Antibody Fv designs against the Arf-GAP domain of human ACAP2

The target is the Arf-GAP domain of human Arf-GAP with coiled-coil, ANK repeat and PH domain-containing protein 2.

Target (residues carry no prefix): ESALQRVQCIPGNASCCDCGLADPRWASINLGITLCIECSGIHRSLGVHFSKVRSLTLDTWEPELLKLMCELGNDVINRVYEANVEKMGIKKPQPGQRQEKEAYIRAKYVERKFVDKYSISL

Starting Fv (prefixes H: and L:, numbered sequentially along each chain): VH: QVQLVQSGAEVKKPGASVKVSCKASGYTFTDYNINWVRQAPGQGLEWMGWIDSEGVLTDYAQKVQGRVTMTADTSTSTAYMDLRSLRSDDTAVYYCARQLEDEDFYGIDVWGQGTTVTVSS VL: DIVMTQTPLSLSVTPGQPASISCKSSQSLLIRNGKNLLYWYLQKPGQPPQLLIYEASKRASGVPDRFSGSGSGTDFTLKISRVEAEDVGIYYCMQLYTAPYTFGQGTKVEIK

Computed backbone of the complex, before any changes:
């Protein structure tokens, strides 16, 4: 079973964590999420200390890393990182909205604007 | 020995395009990102963008967004930067440089020799 | 964008004497694991930049020990304990904290 198949089957992982585009083929291995190609580029530009991006189809995957990716996932991580998005009236960016996606992703992971103050660190 | 060898100097007219190549040798090409940095005559260094080690992900500086395409051919270990709709203020030396994003070393360590692009009427 | 400010912009040094270059960033370059994503490059006349110091204080392979880097957060210093003729060129600091990656204006070092 491929890394892509194993990781995409986790609840929430069939769509990009940040913009919802179907069939994400990239991952952030330190965040534990799946990403579409455009959001992956934005994540790479944040810096590896915020997000370390890897391809689910082009990179080799250690079995223990795959296991950790399957134990996390978009739904789990978004309970932390998007905890206050709806309360704040923030609209999640749509596929194809590059500038909106850049601003959202930086606010979400660099500034941590949507995180509940009492959330456990990942 | 680790090397990045770039294509030769180009003279272009405003409105034309230029494609600069950057051939890597002496290391595993897919282990490093490639950055492009330019330097106008008598000026400092300006980052233009990067392409990832797989040749798939890119990010471009806002100033050149929409006019630049960065690509890579992993089978030939060669990165390319295509800059379109050239203007006189695009006259510069264009460098490629490799970047490792590793726990032991995070940095841009090896640069190509530079490619002079002159845009004049 | 992170603004990188170098001082001085020009420096004339008697051979064998020390030199010091300051680099200040508009925001902290220190990441959670204790590293500062600040880099020093030397561009000798007619050559591409070459890496001298990575992560603020670590010498790149093959760089003489007369070069040292220090500082943290927003304030960084490159020191050359004894300037030699081969050290002539323009020195740049650069941040890799987040894109767009940005450079200082450069410090031209000349032998007097």
């Amino acid at each position: 079973e491929s890394a892509l198949q194993r990781v995409q089957c986790i609840p929430g992982n069939a769509s990009c964590c940040d913009c919802g585009l179907a069939d994400p083929r990239w991952a952030s291995i330190n965040l534990g999420i799946t990403l579409c190609i455009e959001c992956s580029g934005i994540h790479r530009s944040l810096g590896v200390h915020f997000s370390k991006v890897r391809s689910l189809t082009l990179d080799t995957w250690e079995p223990e890393l795959l296991k950790l990716m399957c134990e996390l996932g978009n739904d789990v991580i978004n309970r932390v990182y998007e905890a206050n998005v709806e309360k704040m009236g923030i609209k999640k960016p749509q596929p194809g909205q590059r500038q909106e996606k850049e601003a959202y992703i930086r606010a979400k992971y660099v500034e941590r604007k949507f995180v509940d103050k009492y959330s456990i660190s990942l | 020995q680790v090397q990045l060898v770039q294509s030769g100097a180009e003279v272009k007219k405003p409105g034309a395009s230029v494609k600069v190549s950057c051939k890597a040798s002496g290391y595993t090409f897919t282990d490093y990102n490639i950055n492009w940095v330019r330097q106008a005559p008598g000026q400092g260094l300006e980052w233009m963008g990067w392409i990832d080690s797989e040749g798939v992900l890119t990010d471009y500086a806002q100033k050149v967004q929409g006019r630049v395409t960065m690509t890579a051919d992993t089978s030939t270990s060669t990165a390319y930067m295509d800059l379109r709709s050239l203007r006189s203020d695009d006259t510069a030396v264009y460098y490629c440089a490799r970047q490792l994003e590793d726990e032991d070393f995070y940095g841009i360590d090896v640069w190509g020799q530079g490619t002079t692009v002159t845009v004049s009427s | 964008d992170i603004v990188m400010t170098q001082t001085p912009l020009s420096l004339s040094v008697t051979p064998g004497q020390p030199a010091s270059i300051s680099c200040k960033s508009s925001q902290s370059l220190l990441i959670r694991n204790g590293k500062n994503l600040l880099y020093w490059y030397l561009q000798k006349p007619g050559q591409p930049p070459q890496l001298l110091i990575y992560e603020a204080s670590k010498r790149a392979s093959g760089v003489p020990d007369r070069f040292s880097g220090s500082g943290s957060g927003t304030d960084f210093t490159l020191k050359i304990s004894r300037v030699e003729a081969e050290d002539v060129g323009i020195y740049y600091c650069m941040q890799l904290y987040t894109a767009p990656y940005t450079f200082g204006q450069g410090t031209k070092v000349e032998i007097k």

All structures here are computer models, and the effects on binding are predicted from them rather than measured.

1. Compared with the starting Fv, which is the first incumbent, L:N33Q/L:T98I produces looser predicted binding. L:T98 hydrogen-bonds to R106 and the backbone of S45 and L46, which an isoleucine side chain cannot do, while L:N33 has no stable contact. The variant has no reliable pose, so the cause is unclear. Neither substitution is kept.

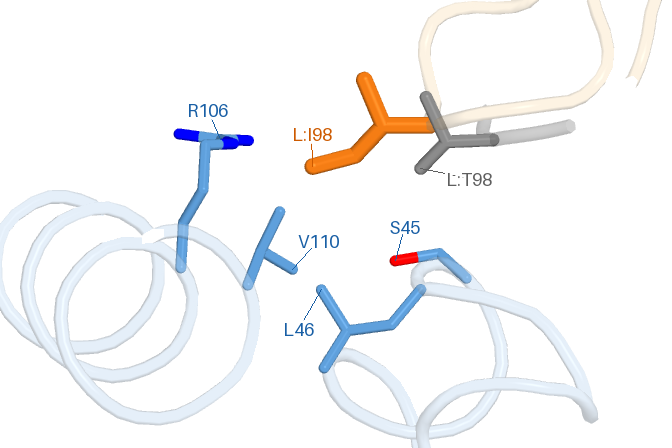
L:T98I near S45, L46, R106 and V110, with the old side chain gray, the new one orange and target residues blue. Throughout, dashed lines are the polar contacts of just the one model drawn; only those that persist from model to model count as bonds in the text.

2. If H:N33E/H:L57M/H:D59Q is built in, the target is expected to find the Fv a looser partner. In the incumbent, H:N33 hydrogen-bonds to R44, H:L57 lies against W26, I37, S40 and G41, and H:D59 bonds to S45 and pairs with R98. Glutamine lacks the charge for that salt bridge, but without a dependable model no single substitution can be blamed. The incumbent stays.

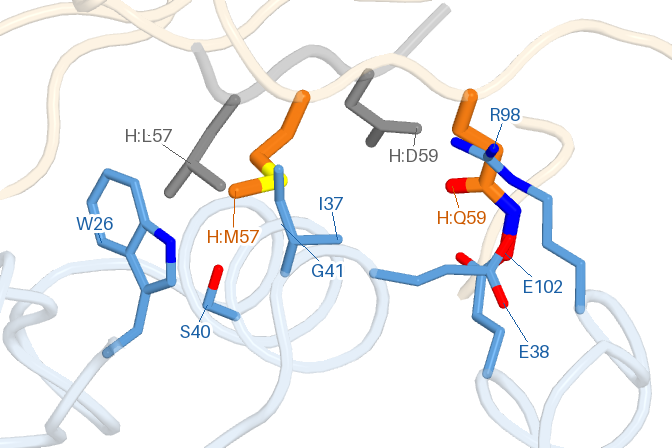
H:L57M/H:D59Q with W26, I37, S40, G41, R98 and E102.

3. The H:L100E/H:E103D variant shows about the same predicted binding and is not adopted. Neither original CDR-H3 residue holds a steady contact, which may explain the tolerance, although the variant's placement is uncertain.

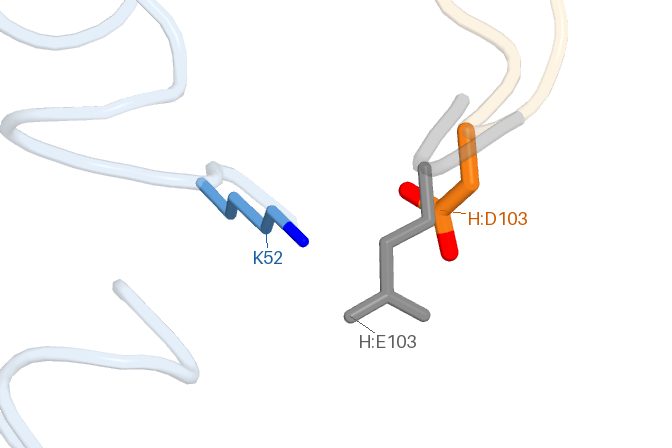
H:E103D beside K52.

4. For H:S53P/L:T98I, the prediction is weakened binding, and the incumbent stands. H:S53 has no lasting contact, but proline could reshape CDR-H2, and isoleucine again removes the L:T98 hydroxyl. No trustworthy pose separates these possibilities.

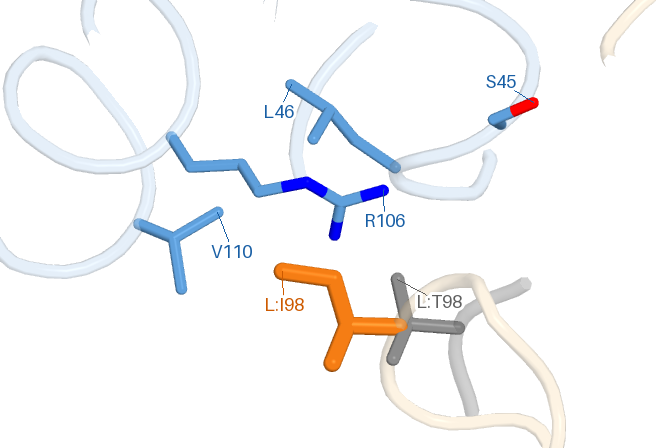
L:T98I among S45, L46, R106 and V110.

5. Modeling suggests that H:W50Q/L:R32W loosens binding, so it is dropped. H:W50 covers G41, R44 and S45 on a target helix and hydrogen-bonds to S45, while L:R32 sits near the similarly charged R112. Losing the broad ring may outweigh any relief from repulsion, but the variant cannot be placed with confidence.

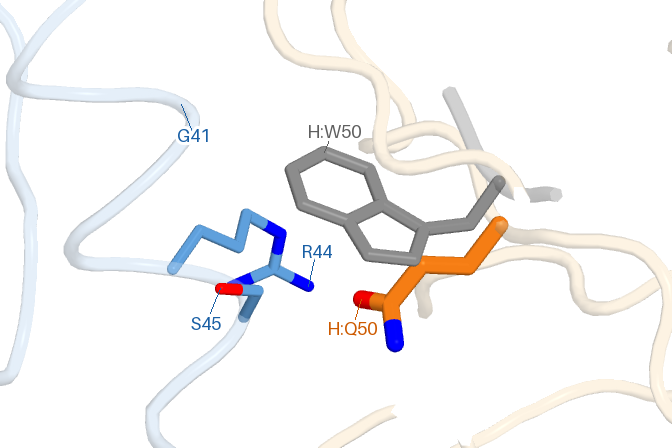
H:W50Q facing G41, R44 and S45.

6. H:L57F/H:D104S produces tighter predicted binding and becomes the incumbent. Phenylalanine keeps the leucine's contacts and also reaches R44 and V53, whereas H:104 has no steady contact before or after. Elsewhere, H:D52 gains a salt bridge to R44, H:D59 loses its bridge to R98, and H:W50 loses its bond to S45. Wider packing is a plausible cause, though neither substitution is tested alone.

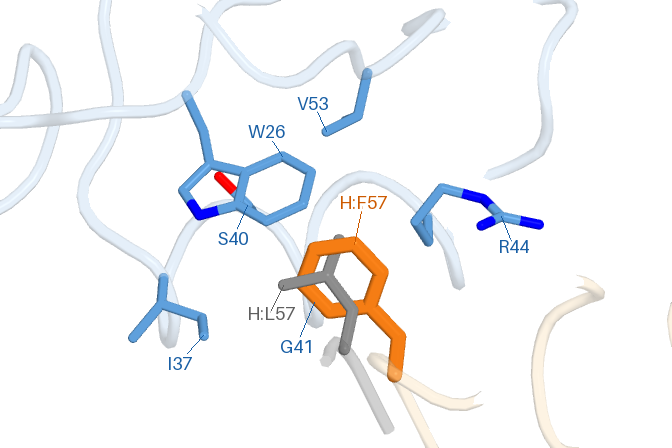
H:L57F with W26, I37, S40, G41, R44 and V53.

7. With H:V56I/H:E103D/L:N33Q, the target is expected to find the Fv a slightly tighter partner. H:I56 rests on W26 as valine does. The other two positions, previously unengaged, now meet the target: H:D103 forms a salt bridge with K52, and L:Q33 grazes H49. The charge pair may contribute, and all three substitutions are carried forward together.

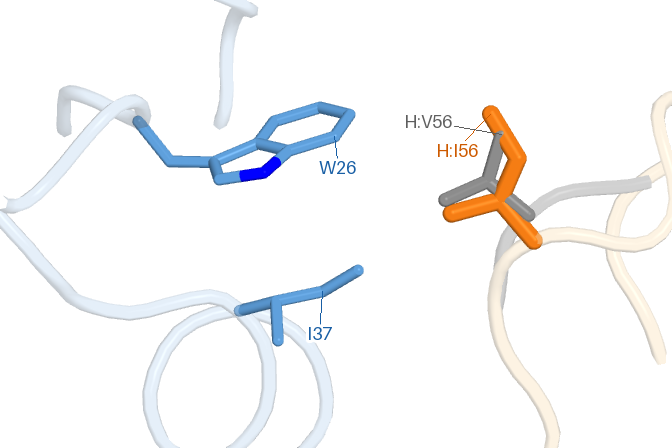
H:V56I beside W26 and I37.

8. The L:R32M/L:T98F variant probably binds more poorly, by prediction, and is set aside. Methionine replaces a like-charge approach to R112 with packing. Phenylalanine leans on R106 but gives up the threonine's hydrogen bonds, and neighboring L:Y97 loses its backbone bond to H49. The ring may be too bulky for this part of CDR-L3.

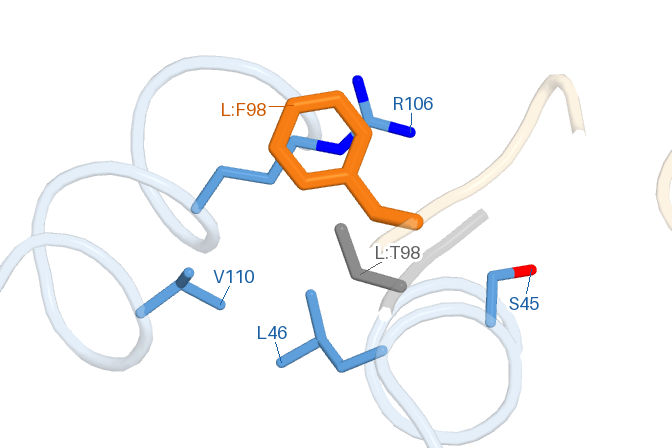
L:T98F near S45, L46, R106 and V110.

9. For L:I31D/L:T98L, the prediction is greatly weakened binding, so the incumbent remains. Aspartate puts a charge where L:I31 makes a nonpolar contact with H49, and leucine removes the polar side chain at L:98. Either could matter, and the new pose is too uncertain to tell.

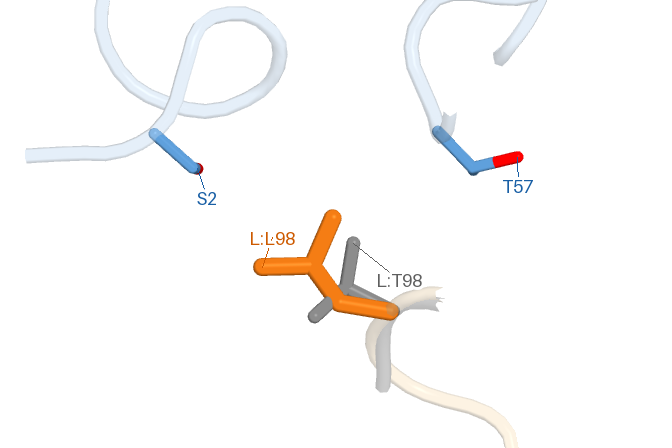
L:T98L with S2 and T57, the old binder superimposed on the new pose.

10. The modeled complex suggests that H:F57L/L:R32P leaves binding about unchanged, and it is not kept. Leucine gives up R44 and V53 but picks up I37. Proline removes the charge near R112 and only brushes H49. The H:W50 bond to S45 and the H:D59 bridge to R98 return, while H:N33 and H:E101 lose their polar links to R44, so gains and losses may cancel.

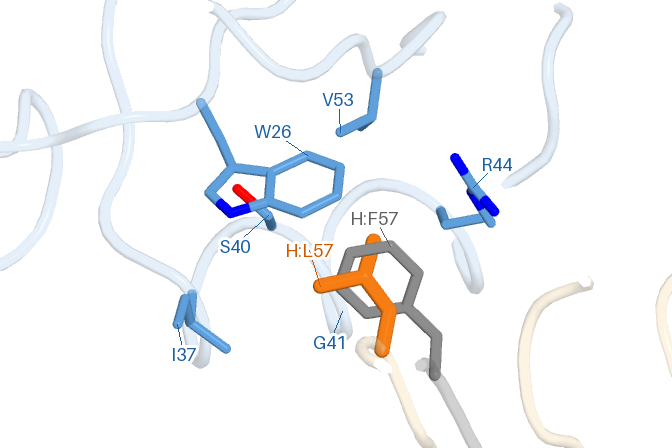
H:F57L among W26, I37, S40, G41, R44 and V53.

11. L:T98I alone produces slightly tighter predicted binding and joins the incumbent. The threonine's hydrogen bonds give way to packing against L46 and R106, while L:A99 loses its hold on S45. A compact, branched nonpolar side chain can apparently make up for the hydroxyl. The losses in designs 1 and 4 therefore seem to depend on the accompanying substitutions or the earlier background.

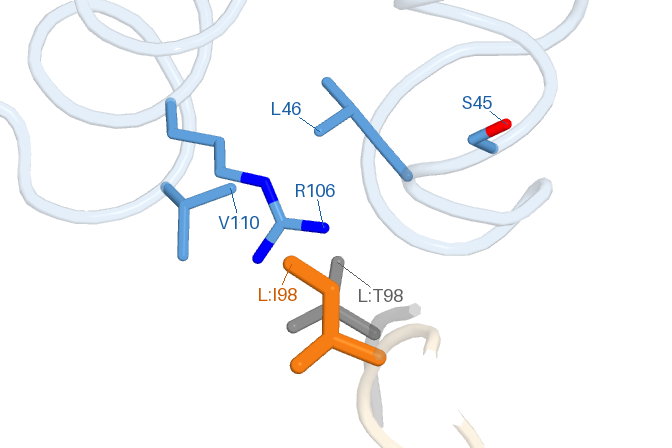
L:T98I alongside S45, L46, R106 and V110.

12. If H:E54H/H:F57L is introduced, the target is expected to find the Fv a tighter partner. H:E54 has no stable contact here and lies near the target's acidic D59 in some earlier models. Histidine hydrogen-bonds to that aspartate and packs against it, W26 and L58. H:L57 covers W26, I37 and S40, and H:W50 regains its bond to S45. Since H:F57L brings no gain in design 10, histidine is the likelier contributor, though it is not isolated. This design becomes the incumbent.

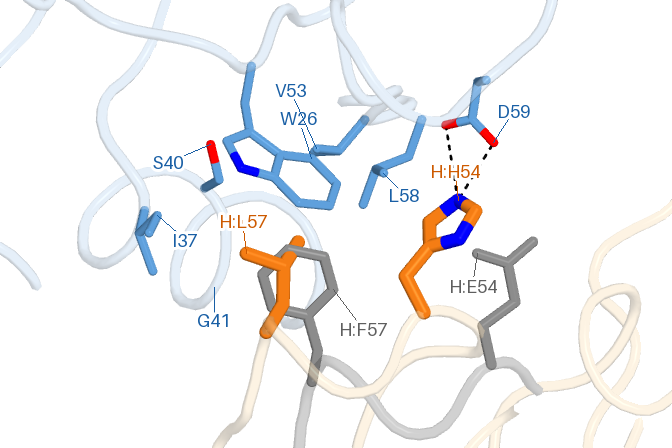
H:E54H/H:F57L with the target's W26, I37, S40, L58 and D59.

13. The L:A99Q variant shows far poorer predicted binding and is rejected. In the incumbent, L:A99 again sits against S45, with backbone hydrogen bonds to S45 and R106, and glutamine preserves all of this. However, H:W50 loses its G41 contact and S45 bond, and H:N33 comes off R44. The longer side chain may disturb how the heavy chain seats on this helix.

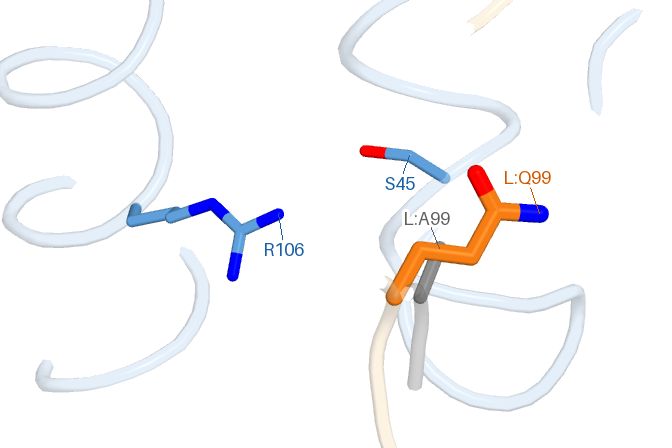
L:A99Q beside S45 and R106.

14. For H:T58M/H:Q99L/L:R32P, the prediction is weakened binding, and the incumbent holds. Either residue at H:58 only skims G41 and R98. Leucine forfeits the H:Q99 hydrogen bond to R44, and L:P32 settles on F50. H:H54 also leaves W26, and L:Y97 loses its bond to H49. The missing hydrogen bonds may matter, but the three effects cannot be separated.

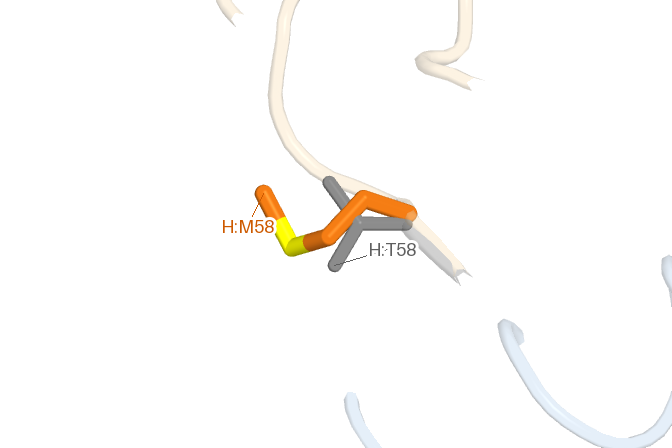
H:T58M, with no target residue near enough to draw.

15. Modeling suggests that H:N33Y/H:D59W loosens binding greatly, so it is discarded. H:N33 lies against R44, and H:D59 links to S45 and R98. Large aromatics could crowd both sites, and tryptophan cannot form the salt bridge, but there is no reliable pose to confirm either idea.

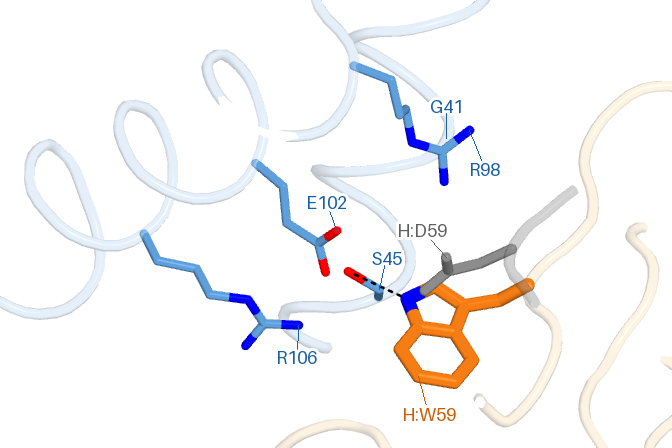
H:D59W with G41, S45, R98, E102 and R106.

16. Compared with the incumbent, H:E101S/L:A99Q produces far looser predicted binding and is not retained. Serine loses the glutamate's salt bridge to R44 and its contact with V48. L:Q99 keeps the alanine's contacts, but H:W50 and H:N33 suffer as in design 13. Because L:A99Q alone is so costly, the share due to H:E101S is unknown.

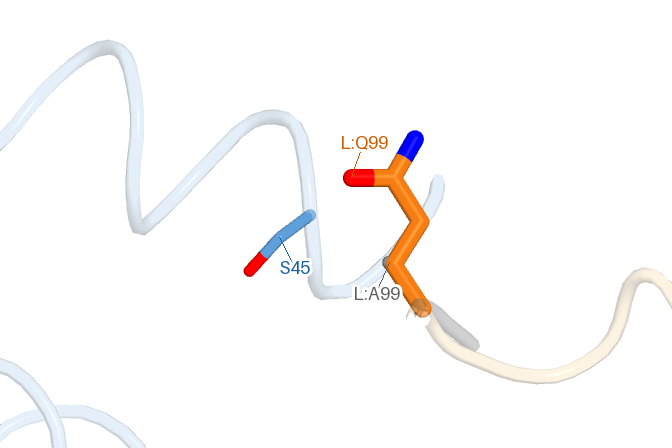
L:A99Q next to S45.

17. With H:N33D/H:D102S, the target is expected to find the Fv a looser partner, and the incumbent stays. H:D33 gains a salt bridge to R44, but H:Q99 and H:E101 lose their links to that arginine, with H:E101 turning to K52. H:102 has no steady contact in either form. The added acid may displace existing partners of R44 instead of reinforcing them.

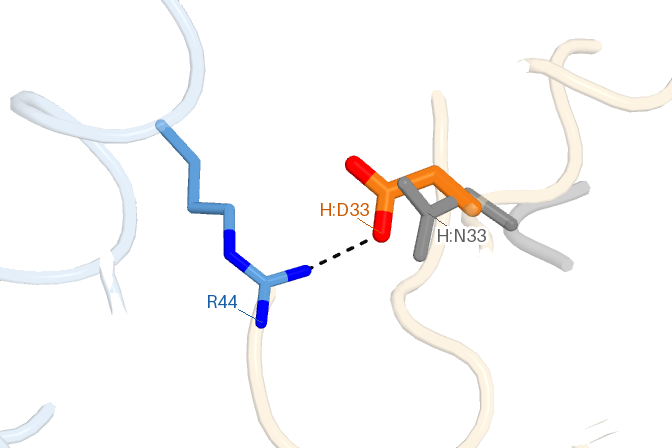
H:N33D facing R44.

18. The L:R32M/L:A99Q variant shows far poorer predicted binding and is dropped. Methionine removes the like charge near R112 but scarcely reaches it. L:Q99 holds S45 yet loses the backbone bond to R106, and the H:W50 and H:N33 losses recur. Given design 13, glutamine is probably the main cause.

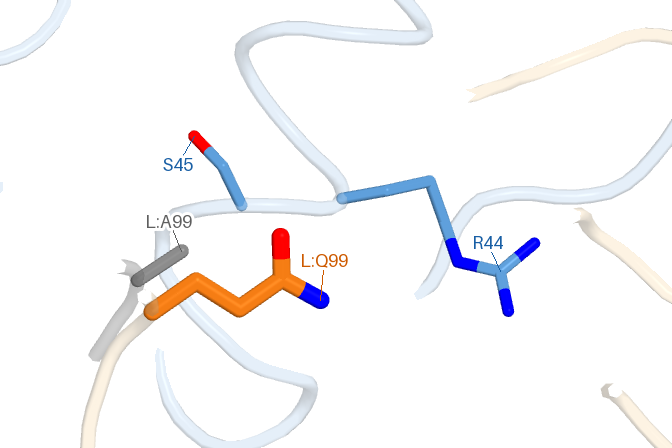
L:A99Q with R44 and S45.

19. The modeled complex suggests that H:I56V makes little difference to binding, so isoleucine stays. Both side chains lie against W26 and I37, and the extra carbon appears to add little.

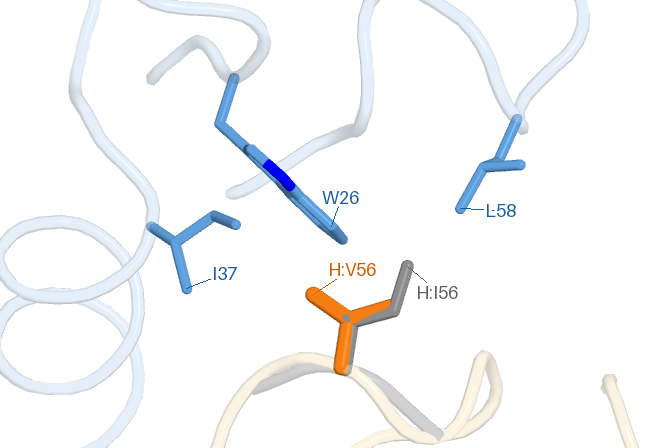
H:I56V near W26, I37 and L58.

The best overall is design 12, which differs from the start by H:E54H/H:V56I/H:E103D/H:D104S/L:N33Q/L:T98I. It is predicted to bind far better than the starting Fv, with moderate confidence in the modeled interface.

Final Fv: VH: QVQLVQSGAEVKKPGASVKVSCKASGYTFTDYNINWVRQAPGQGLEWMGWIDSHGILTDYAQKVQGRVTMTADTSTSTAYMDLRSLRSDDTAVYYCARQLEDDSFYGIDVWGQGTTVTVSS VL: DIVMTQTPLSLSVTPGQPASISCKSSQSLLIRQGKNLLYWYLQKPGQPPQLLIYEASKRASGVPDRFSGSGSGTDFTLKISRVEAEDVGIYYCMQLYIAPYTFGQGTKVEIK

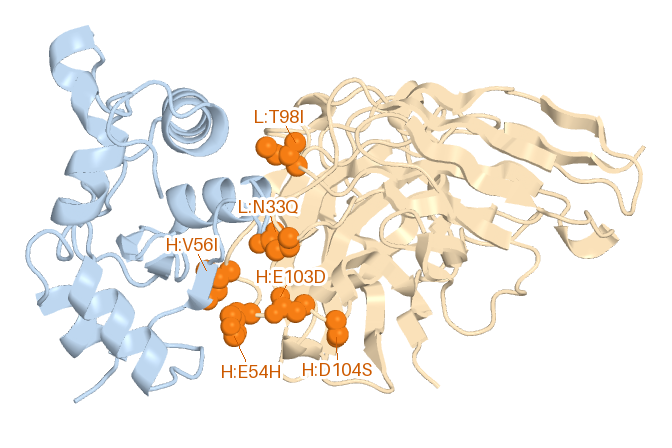
The whole final complex, with the target pale blue, the binder pale orange and side chains that differ from the start as orange spheres.

The predictions favor a binder that sits closely on the helix bearing G41, R44 and S45. That means a broad aromatic at H:50, a small residue at L:99, and an acid at H:59 to reach S45 and R98. Around R44 they favor keeping neutral H:N33 and H:Q99 together with acidic H:E101. Of these preferences, only alanine over glutamine at L:99 is tested alone.

On the W26 and I37 patch, the models favor nonpolar side chains: valine or isoleucine at H:56, and leucine or phenylalanine at H:57. Histidine appears to suit H:54 better than an acid facing the target's D59. In the light chain, L:I31 and L:Y97 supply packing on the H49 and F50 loop, and isoleucine at L:98 offers a slight, context-dependent predicted gain against L46 and R106.

The clearest substitution to avoid is L:A99Q. On weaker evidence from combined substitutions, the predictions also disfavor large aromatics at H:33, H:59 and L:98, acids at H:33 and L:31, and removing the polar partners of R44.